Edits to a minibinder against a transposase helix-turn-helix protein

The surface covered by this 71-residue minibinder was a mostly helical, largely hydrophobic face of a transposase helix-turn-helix domain-containing protein from Acanthoscelides obtectus. The structures and outcomes here all came from computation, and none was checked by experiment.

Target sequence: MINICRKSFGEFYHLYRDARKYPEKFYEYLRMSKESFDLLLSHLDPYLCGIGTNFRERISAEQRLVITLRFLATGESYRSLALHFRLGVATVSNIVNHTCMVIWDTMKSDYLPKPTQATLG

Starting binder: MRYYREFAILVRAEAAADDLSEEQRREFRREMRRFARAIERGDPEAMRRARRRMRLAFSGNEVIRRFLDRR

The predicted pose of the binder on its target:
Amino acid sequence: MINICRKSFGEFYHLYRDARKYPEKFYEYLRMSKESFDLLLSHLDPYLCGIGTNFRERISAEQRLVITLRFLATGESYRSLALHFRLGVATVSNIVNHTCMVIWDTMKSDYLPKPTQATLG
Amino acid sequence: MRYYREFAILVRAEAAADDLSEEQRREFRREMRRFARAIERGDPEAMRRARRRMRLAFSGNEVIRRFLDRR
């Protein structure tokens, strides 16, 4: 039974981690380059990580971003994502909503304020 | 809540479209700016107009179109 559980690991462990080894597969999986994904992740990581250590080995910032980008790219239902990632439906919904809020809070200034573009240039 | 999702879609689309010309990228960012301002004002009609303009202007870009057709 132990080996069956390990083979049942979700899409993050098997598809995403494998796709990172091959640029073409990574682009096909997330519809962006690995470099663009890693840059986006570096901006969001401080805000997606839990503050405490109570959630060790739970859902990492990397996995949260992958789930969210898959949702945004495919329009797949929360139920379908939950099945593929081996998570609860409510967990997937919370991850997607929270990650989108973090994207807004951390990146809106790249588009809105005058200091980031005209006065610095 | 709903507009966070919409904004995230646009951020993802720009990040995924590695082959935009400088002019196309400036135009996309201009519409992104209009979209973000509409979010701050709470103006859903302005949000819809900006998204529609992006969809029409970038209909020839398969990467961008795929994200915007999701609706």

In the starting model, the binder's first helix ran from target C100, I103, W104 and M107 across to target L69, L72 and M32. Its second helix lay over target W104, Y111 and L112, and its tail reached the target around A73. Each mutant was built on the running best and compared with it, beginning with the starting binder. All edits were to the binder.

1. The A16M change was predicted to hurt binding. Binder A16, in the first helix, rested against target M32 and made a backbone hydrogen bond to target Y27. Methionine kept both and also reached target R31, while binder R5 picked up target C100. These contacts did not explain the decline, though a long, flexible side chain may have cost more to hold in place than it returned. Alanine stayed.

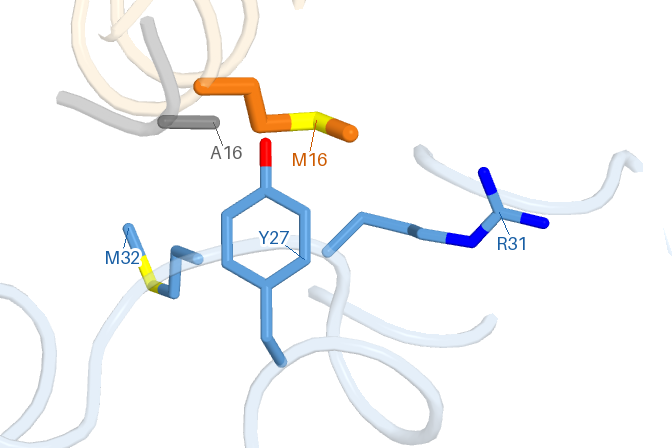
A16M beside target Y27, R31 and M32, with the old side chain in gray, the new one in orange and target residues in blue. In every panel, a dashed line is a polar contact in that particular model; a bond that most other predictions lack is treated as absent in the text.

2. Applied to this binder, M32K with E40Q was predicted to be neutral for binding the target. Both positions lay in the second helix. Binder M32 had leaned on target Y111, whereas lysine found no lasting partner, and glutamine at 40 touched target W104 as glutamate had. Binder E14 also lost its hydrogen bond to target Y111, and binder A36 left target L112. Those contacts seemed dispensable, unless one edit offset the other. Neither edit was kept.

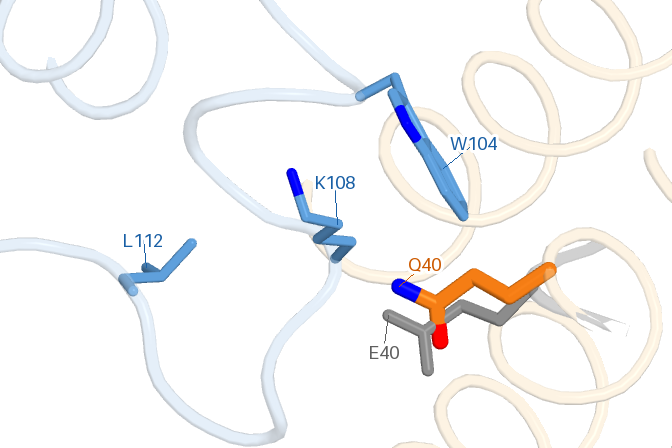
E40Q with target W104, K108 and L112.

3. Y4P, when placed in the running best, left predicted binding about where it was. Tyrosine and proline both sat against target C100, M101 and W104, so a small nonpolar ring apparently served as well as an aromatic one. Proline often disrupts helices, but it is tolerated in the first turn, which probably applied this close to the binder's N-terminus. Y4 was retained.

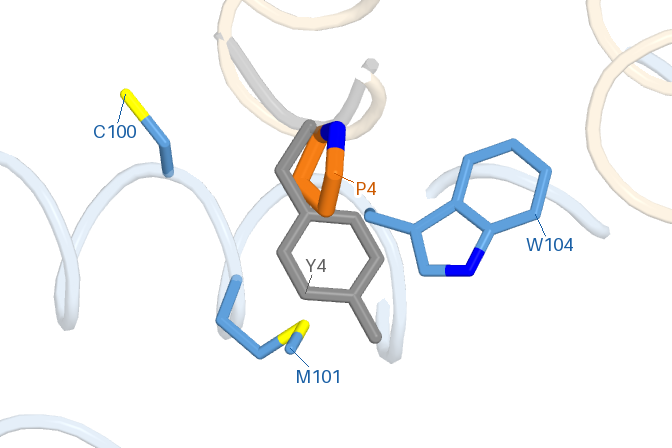
Y4P with target C100, M101 and W104.

4. Change: F7L with M32F. Predicted effect on the binder's hold on the target: far looser. Binder F7, in the first helix, had nestled among target I103, W104, M107 and Y111, with binder M32 also on that tyrosine. The mutant could not be placed reliably, so there were no new contacts to read. Leucine may have underfilled the site, or phenylalanine at 32 may have crowded it. The pair was dropped without separating those possibilities.

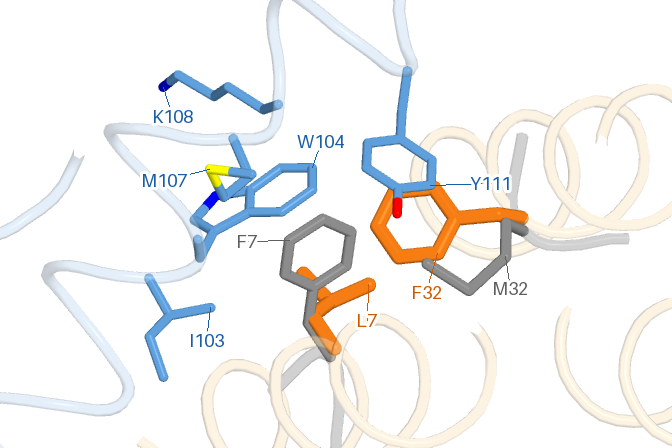
F7L and M32F with target I103, W104, M107, K108 and Y111.

5. The F7V change was predicted to hurt binding badly. Again the model found no dependable binding position, and this time a single edit was responsible. Valine is short, branches next to the backbone and favors helices less than phenylalanine does. It probably could not span the space between target I103, W104, M107 and Y111 that the ring had filled. F7 stayed.

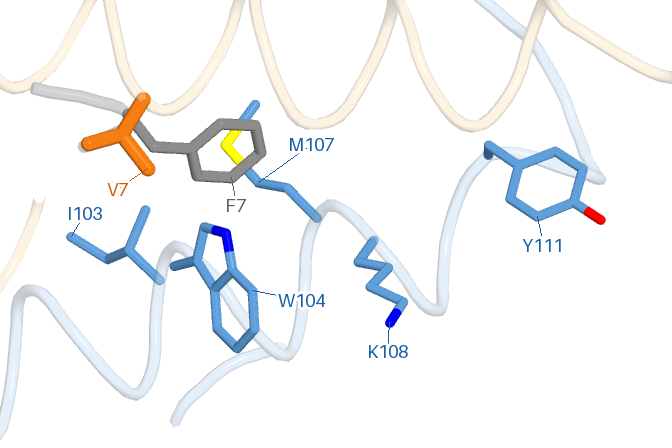
F7V with target I103, W104, M107, K108 and Y111.

6. Applied together, F7I and V11F were predicted to be severely detrimental to binding the target. Binder V11 sat one turn along from F7 and shared target I103 and M107 with it. The mutant in effect moved the aromatic ring down the helix, and its placement on the target became uncertain. A ring at 11 evidently did not make up for losing the one at 7, although V11F was never assessed alone. Both edits were discarded.

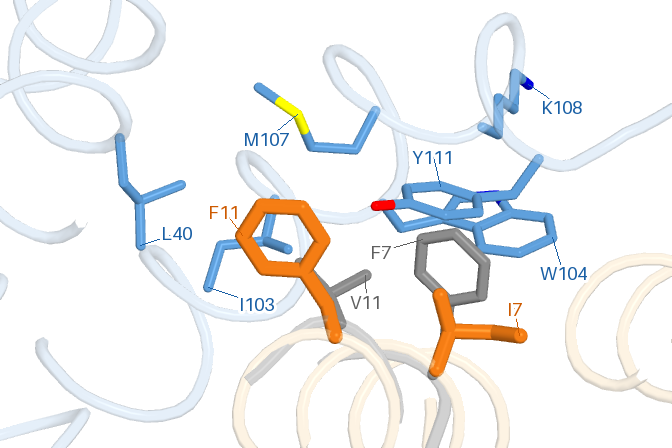
V11F and F7I with target L40, I103, W104, M107, K108 and Y111.

7. E40K, when placed in the running best, left modelled binding essentially unchanged. The side chain moved from target W104 to target L112, and binder R70 gained a hydrogen bond to the backbone of target A73. Since reversing the charge made so little difference, position 40 looked like an edge site that needed no particular charge. Glutamate remained.

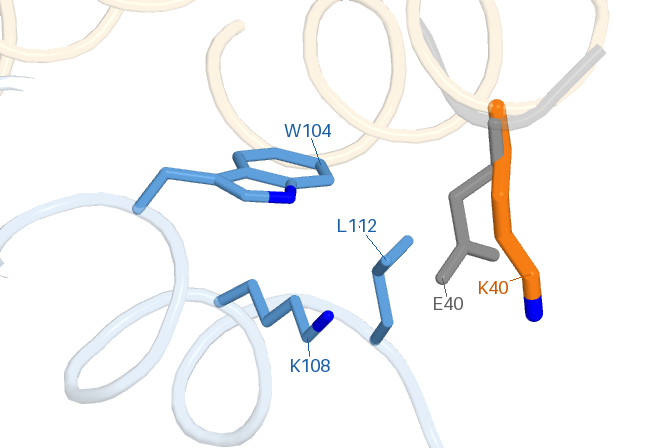
E40K with target W104, K108 and L112.

8. Change: E40Y. Expected effect on the binder's hold on the target: looser. Tyrosine gave up target W104 and only grazed target L112. Farther off, binder R5 lost its hydrogen bond to target Y78 and came against target L72. Leaving W104 was unlikely to be the whole reason, because lysine had done that harmlessly. A rigid ring may simply have suited this edge less well than a flexible polar chain, and it was not kept.

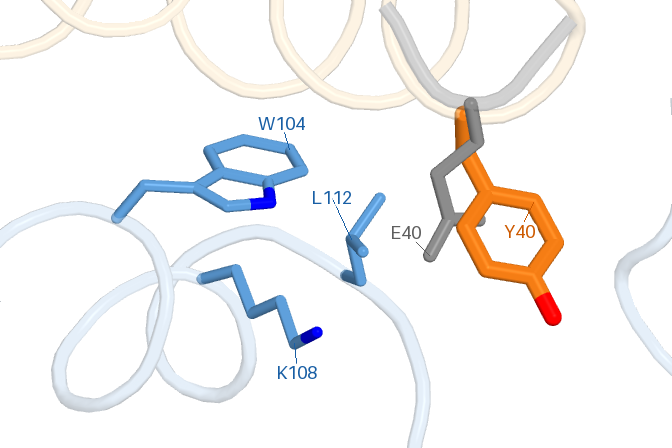
E40Y with target W104, K108 and L112.

9. The combined F7Q and A16F change was predicted to hurt binding severely. No trustworthy arrangement of the complex emerged. Glutamine put a polar amide where the ring had met target I103, W104, M107 and Y111, and phenylalanine added bulk at the position next to target Y27 and M32. Given F7V, losing the ring could have been enough, but A16F may have contributed. Neither was carried forward.

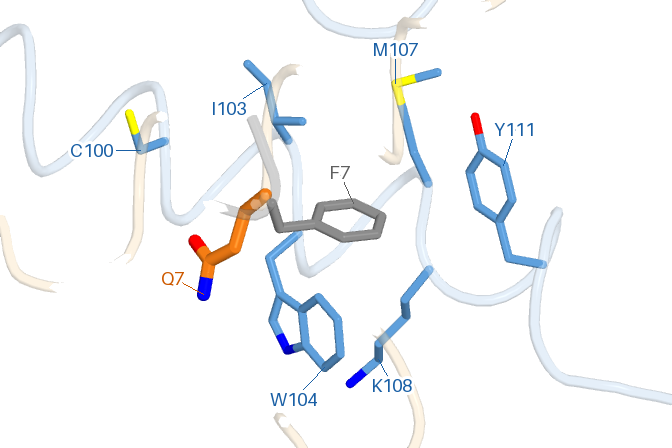
F7Q, with the mutant laid onto the earlier design's pose, among target C100, I103, W104, M107, K108 and Y111.

10. Applied to this binder, A36T was predicted to be beneficial for binding the target. Alanine, in the second helix, had touched target W104 and L112. Threonine kept both and extended to target K108. Its extra methyl and hydroxyl groups plausibly filled a small gap without pushing the neighbors apart. This mutant became the running best.

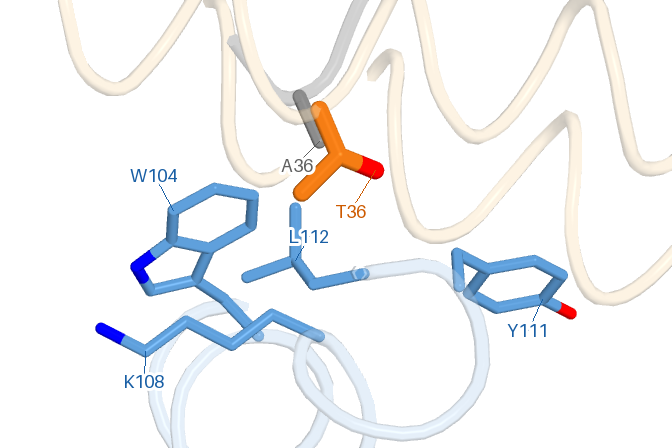
A36T with target W104, K108, Y111 and L112.

11. R33V with T36Q, when placed in the running best, unfavorably shifted predicted binding. Binder R33 had lain along target Y111 and P113, whereas valine merely brushed target L112. Glutamine at 36 kept target W104 and K108 but lost L112. Binder F7 also came away from target K108 and Y111. A new salt bridge between binder E40 and target K108 apparently did not repay the lost packing. Either edit could have been responsible, and R33 and T36 both stayed.

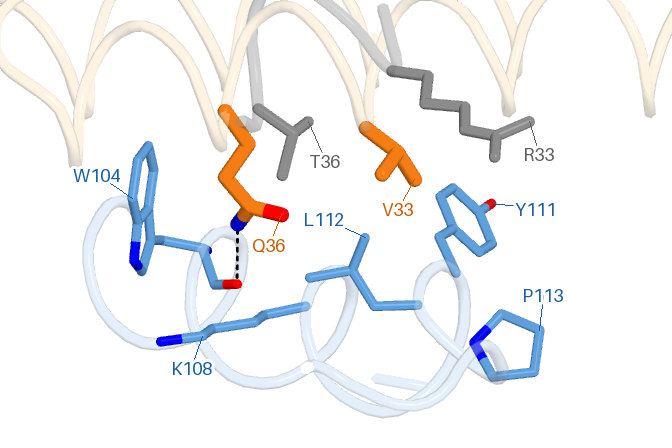
T36Q and R33V with target W104, K108, Y111, L112 and P113.

12. Change: R12I with A15I. Predicted effect on the binder's hold on the target: far tighter. In the first helix, binder R12 had hydrogen-bonded to the backbone of target L30 and lain against target L69 and A73. Isoleucine kept only L69. Binder A15 had scarcely reached target M32 and S36, while isoleucine settled against both and added target L40. Filling that mostly nonpolar hollow may have helped, as may removing a charge from beside target L69, but the edits were not tested separately. Both joined T36 in the running best.

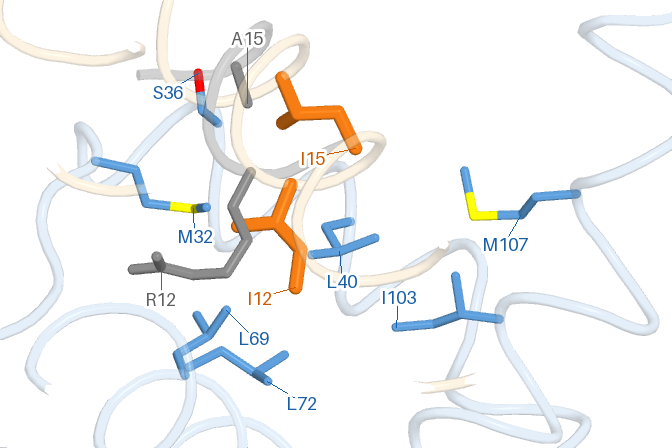
R12I and A15I with target M32, S36, L40, L69, L72, I103 and M107.

13. The paired M32I and R70N change was computed to be neutral for binding. Isoleucine took over methionine's contact with target Y111. Binder R70, in the terminal loop, had touched target L72 and hydrogen-bonded to the backbone of target F71 and L72, while asparagine bonded to the backbone of target A73 instead. Binder R5 gained target C100, binder R66 gained target R31, and binder F7 lost target M107. These looked like roughly even trades, and the running best was unchanged.

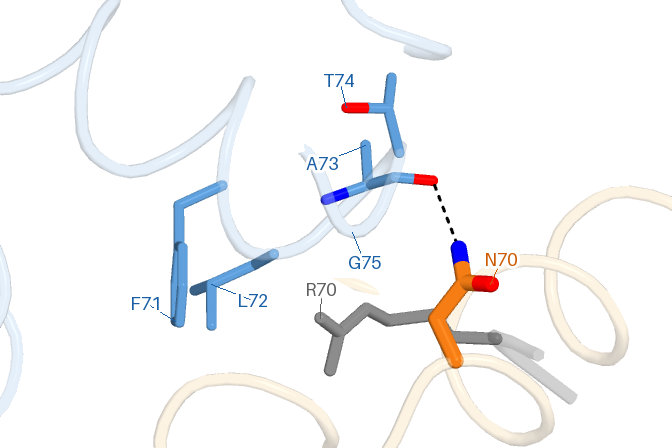
R70N with target F71, L72, A73, T74 and G75.

14. Applied to this binder, R29Y with M32W was predicted to be strongly detrimental to binding the target. Binder R29 and M32 had both lain against target Y111 from the second helix. Tryptophan still touched it, but tyrosine at 29 made no persistent contact, and binder F7 and R33 both lost Y111. One reading was that the large indole displaced its neighbors, though the loss of R29 could also have mattered. The pair was rejected.

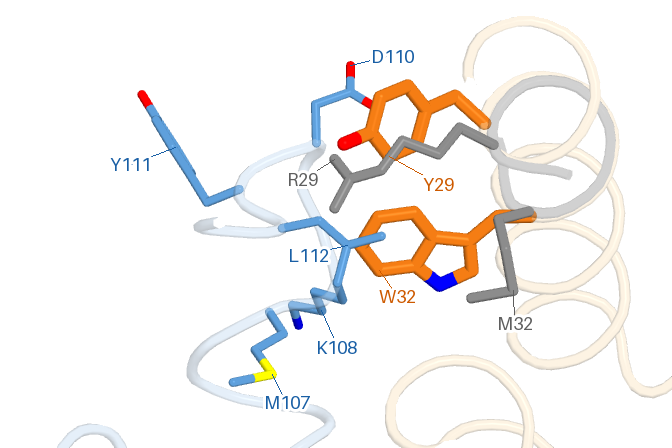
M32W and R29Y with target M107, K108, D110, Y111 and L112.

15. Y4I with I9F, when placed in the running best, unfavorably shifted modelled binding. The edited positions kept their partners: target C100, M101 and W104 for position 4, and target L72 for position 9. Elsewhere, binder M1 reached target M101, binder R5 traded target F71 for C100, and binder R70 bonded to the backbone of target T74. Binder F7 lost target M107, and binder I15 lost target S36. This suggested a shift of the first helix, with neither edit singled out. Both were set aside.

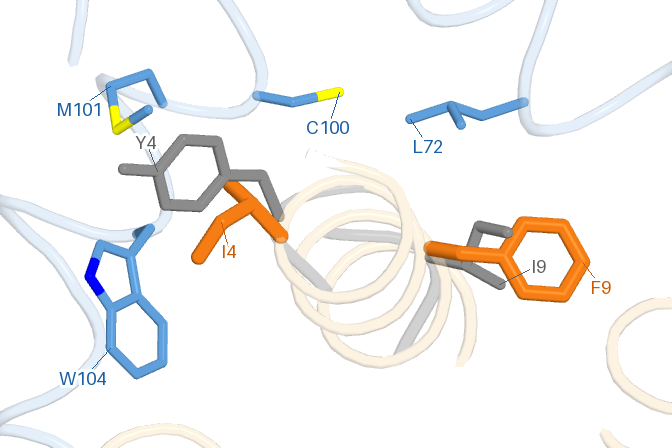
Y4I and I9F with target L72, C100, M101 and W104.

16. Change: A16I with R66Y. Computed effect on the binder's hold on the target: looser. Isoleucine at 16 added target R31 to alanine's contact with target M32. Tyrosine at 66, in the fourth helix, removed a positive charge near target R31, lay against target A73 and hydrogen-bonded to its backbone. Binder I12 gained target L72, but binder R5 lost target F71 and binder I15 lost target S36. The result echoed A16M, so bulk at 16 was a reasonable suspect, though R66Y's own effect remained unknown. Neither was kept.

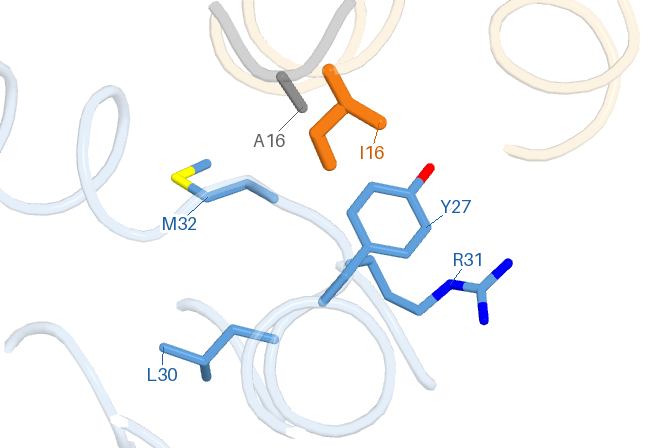
A16I with target Y27, L30, R31 and M32.

17. The M32Y and I39E change was predicted to hurt binding greatly. Tyrosine at 32 touched target L112 in place of Y111. Binder I39 had rested on target W104, which glutamate hardly reached. Binder F7 and R33 lost target Y111, as they had in the M32W mutant, and binder I15 lost target L40. Crowding by a ring at 32 and a charge beside the tryptophan were both plausible causes. The running best stood.

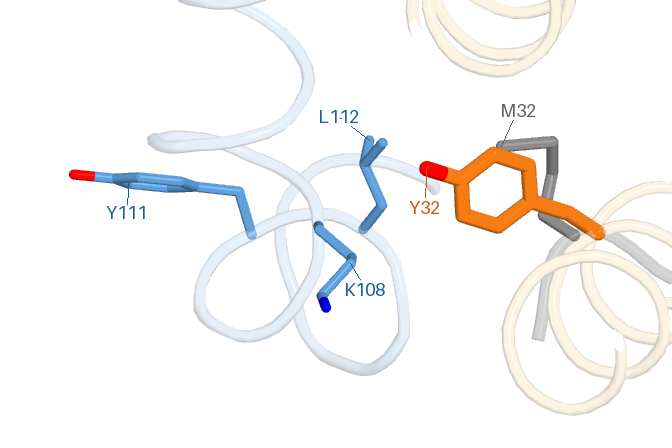
M32Y with target K108, Y111 and L112.

The overall best was the twelfth mutant, carrying A36T, R12I and A15I. It was predicted to bind far better than the starting binder, and its interface was modelled with confidence.

Final binder: MRYYREFAILVIAEIAADDLSEEQRREFRREMRRFTRAIERGDPEAMRRARRRMRLAFSGNEVIRRFLDRR

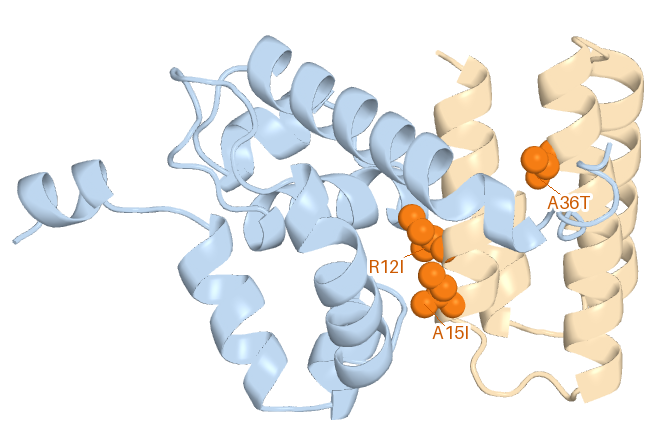
The whole final complex, with the target in pale blue, the binder in pale orange and the side chains that differ from the start as orange spheres.

The predictions favored a binder anchored by phenylalanine at 7, among target I103, W104, M107 and Y111. Every mutant that replaced it fared far worse, although only valine was tried alone. Binder A8 and V11 lined the same patch. Farther along that helix, the predictions favored isoleucine at 12 and 15 as a pair, facing target L69 and the hollow by target M32, S36 and L40, with a small alanine at 16.

On the second helix, they favored a compact threonine at 36 by target W104 and L112. The best design also kept nonpolar I39 on target W104, and R29, M32 and R33 around target Y111. Binder position 4 accepted proline, 40 accepted lysine, and a mutant with isoleucine at 32 and asparagine at 70 broke even. The predictions argued against giving up the ring at 7, enlarging 16 or putting tyrosine at 40. They also cast doubt on aromatics at 32 and a charge at 39, though those were only seen alongside other edits.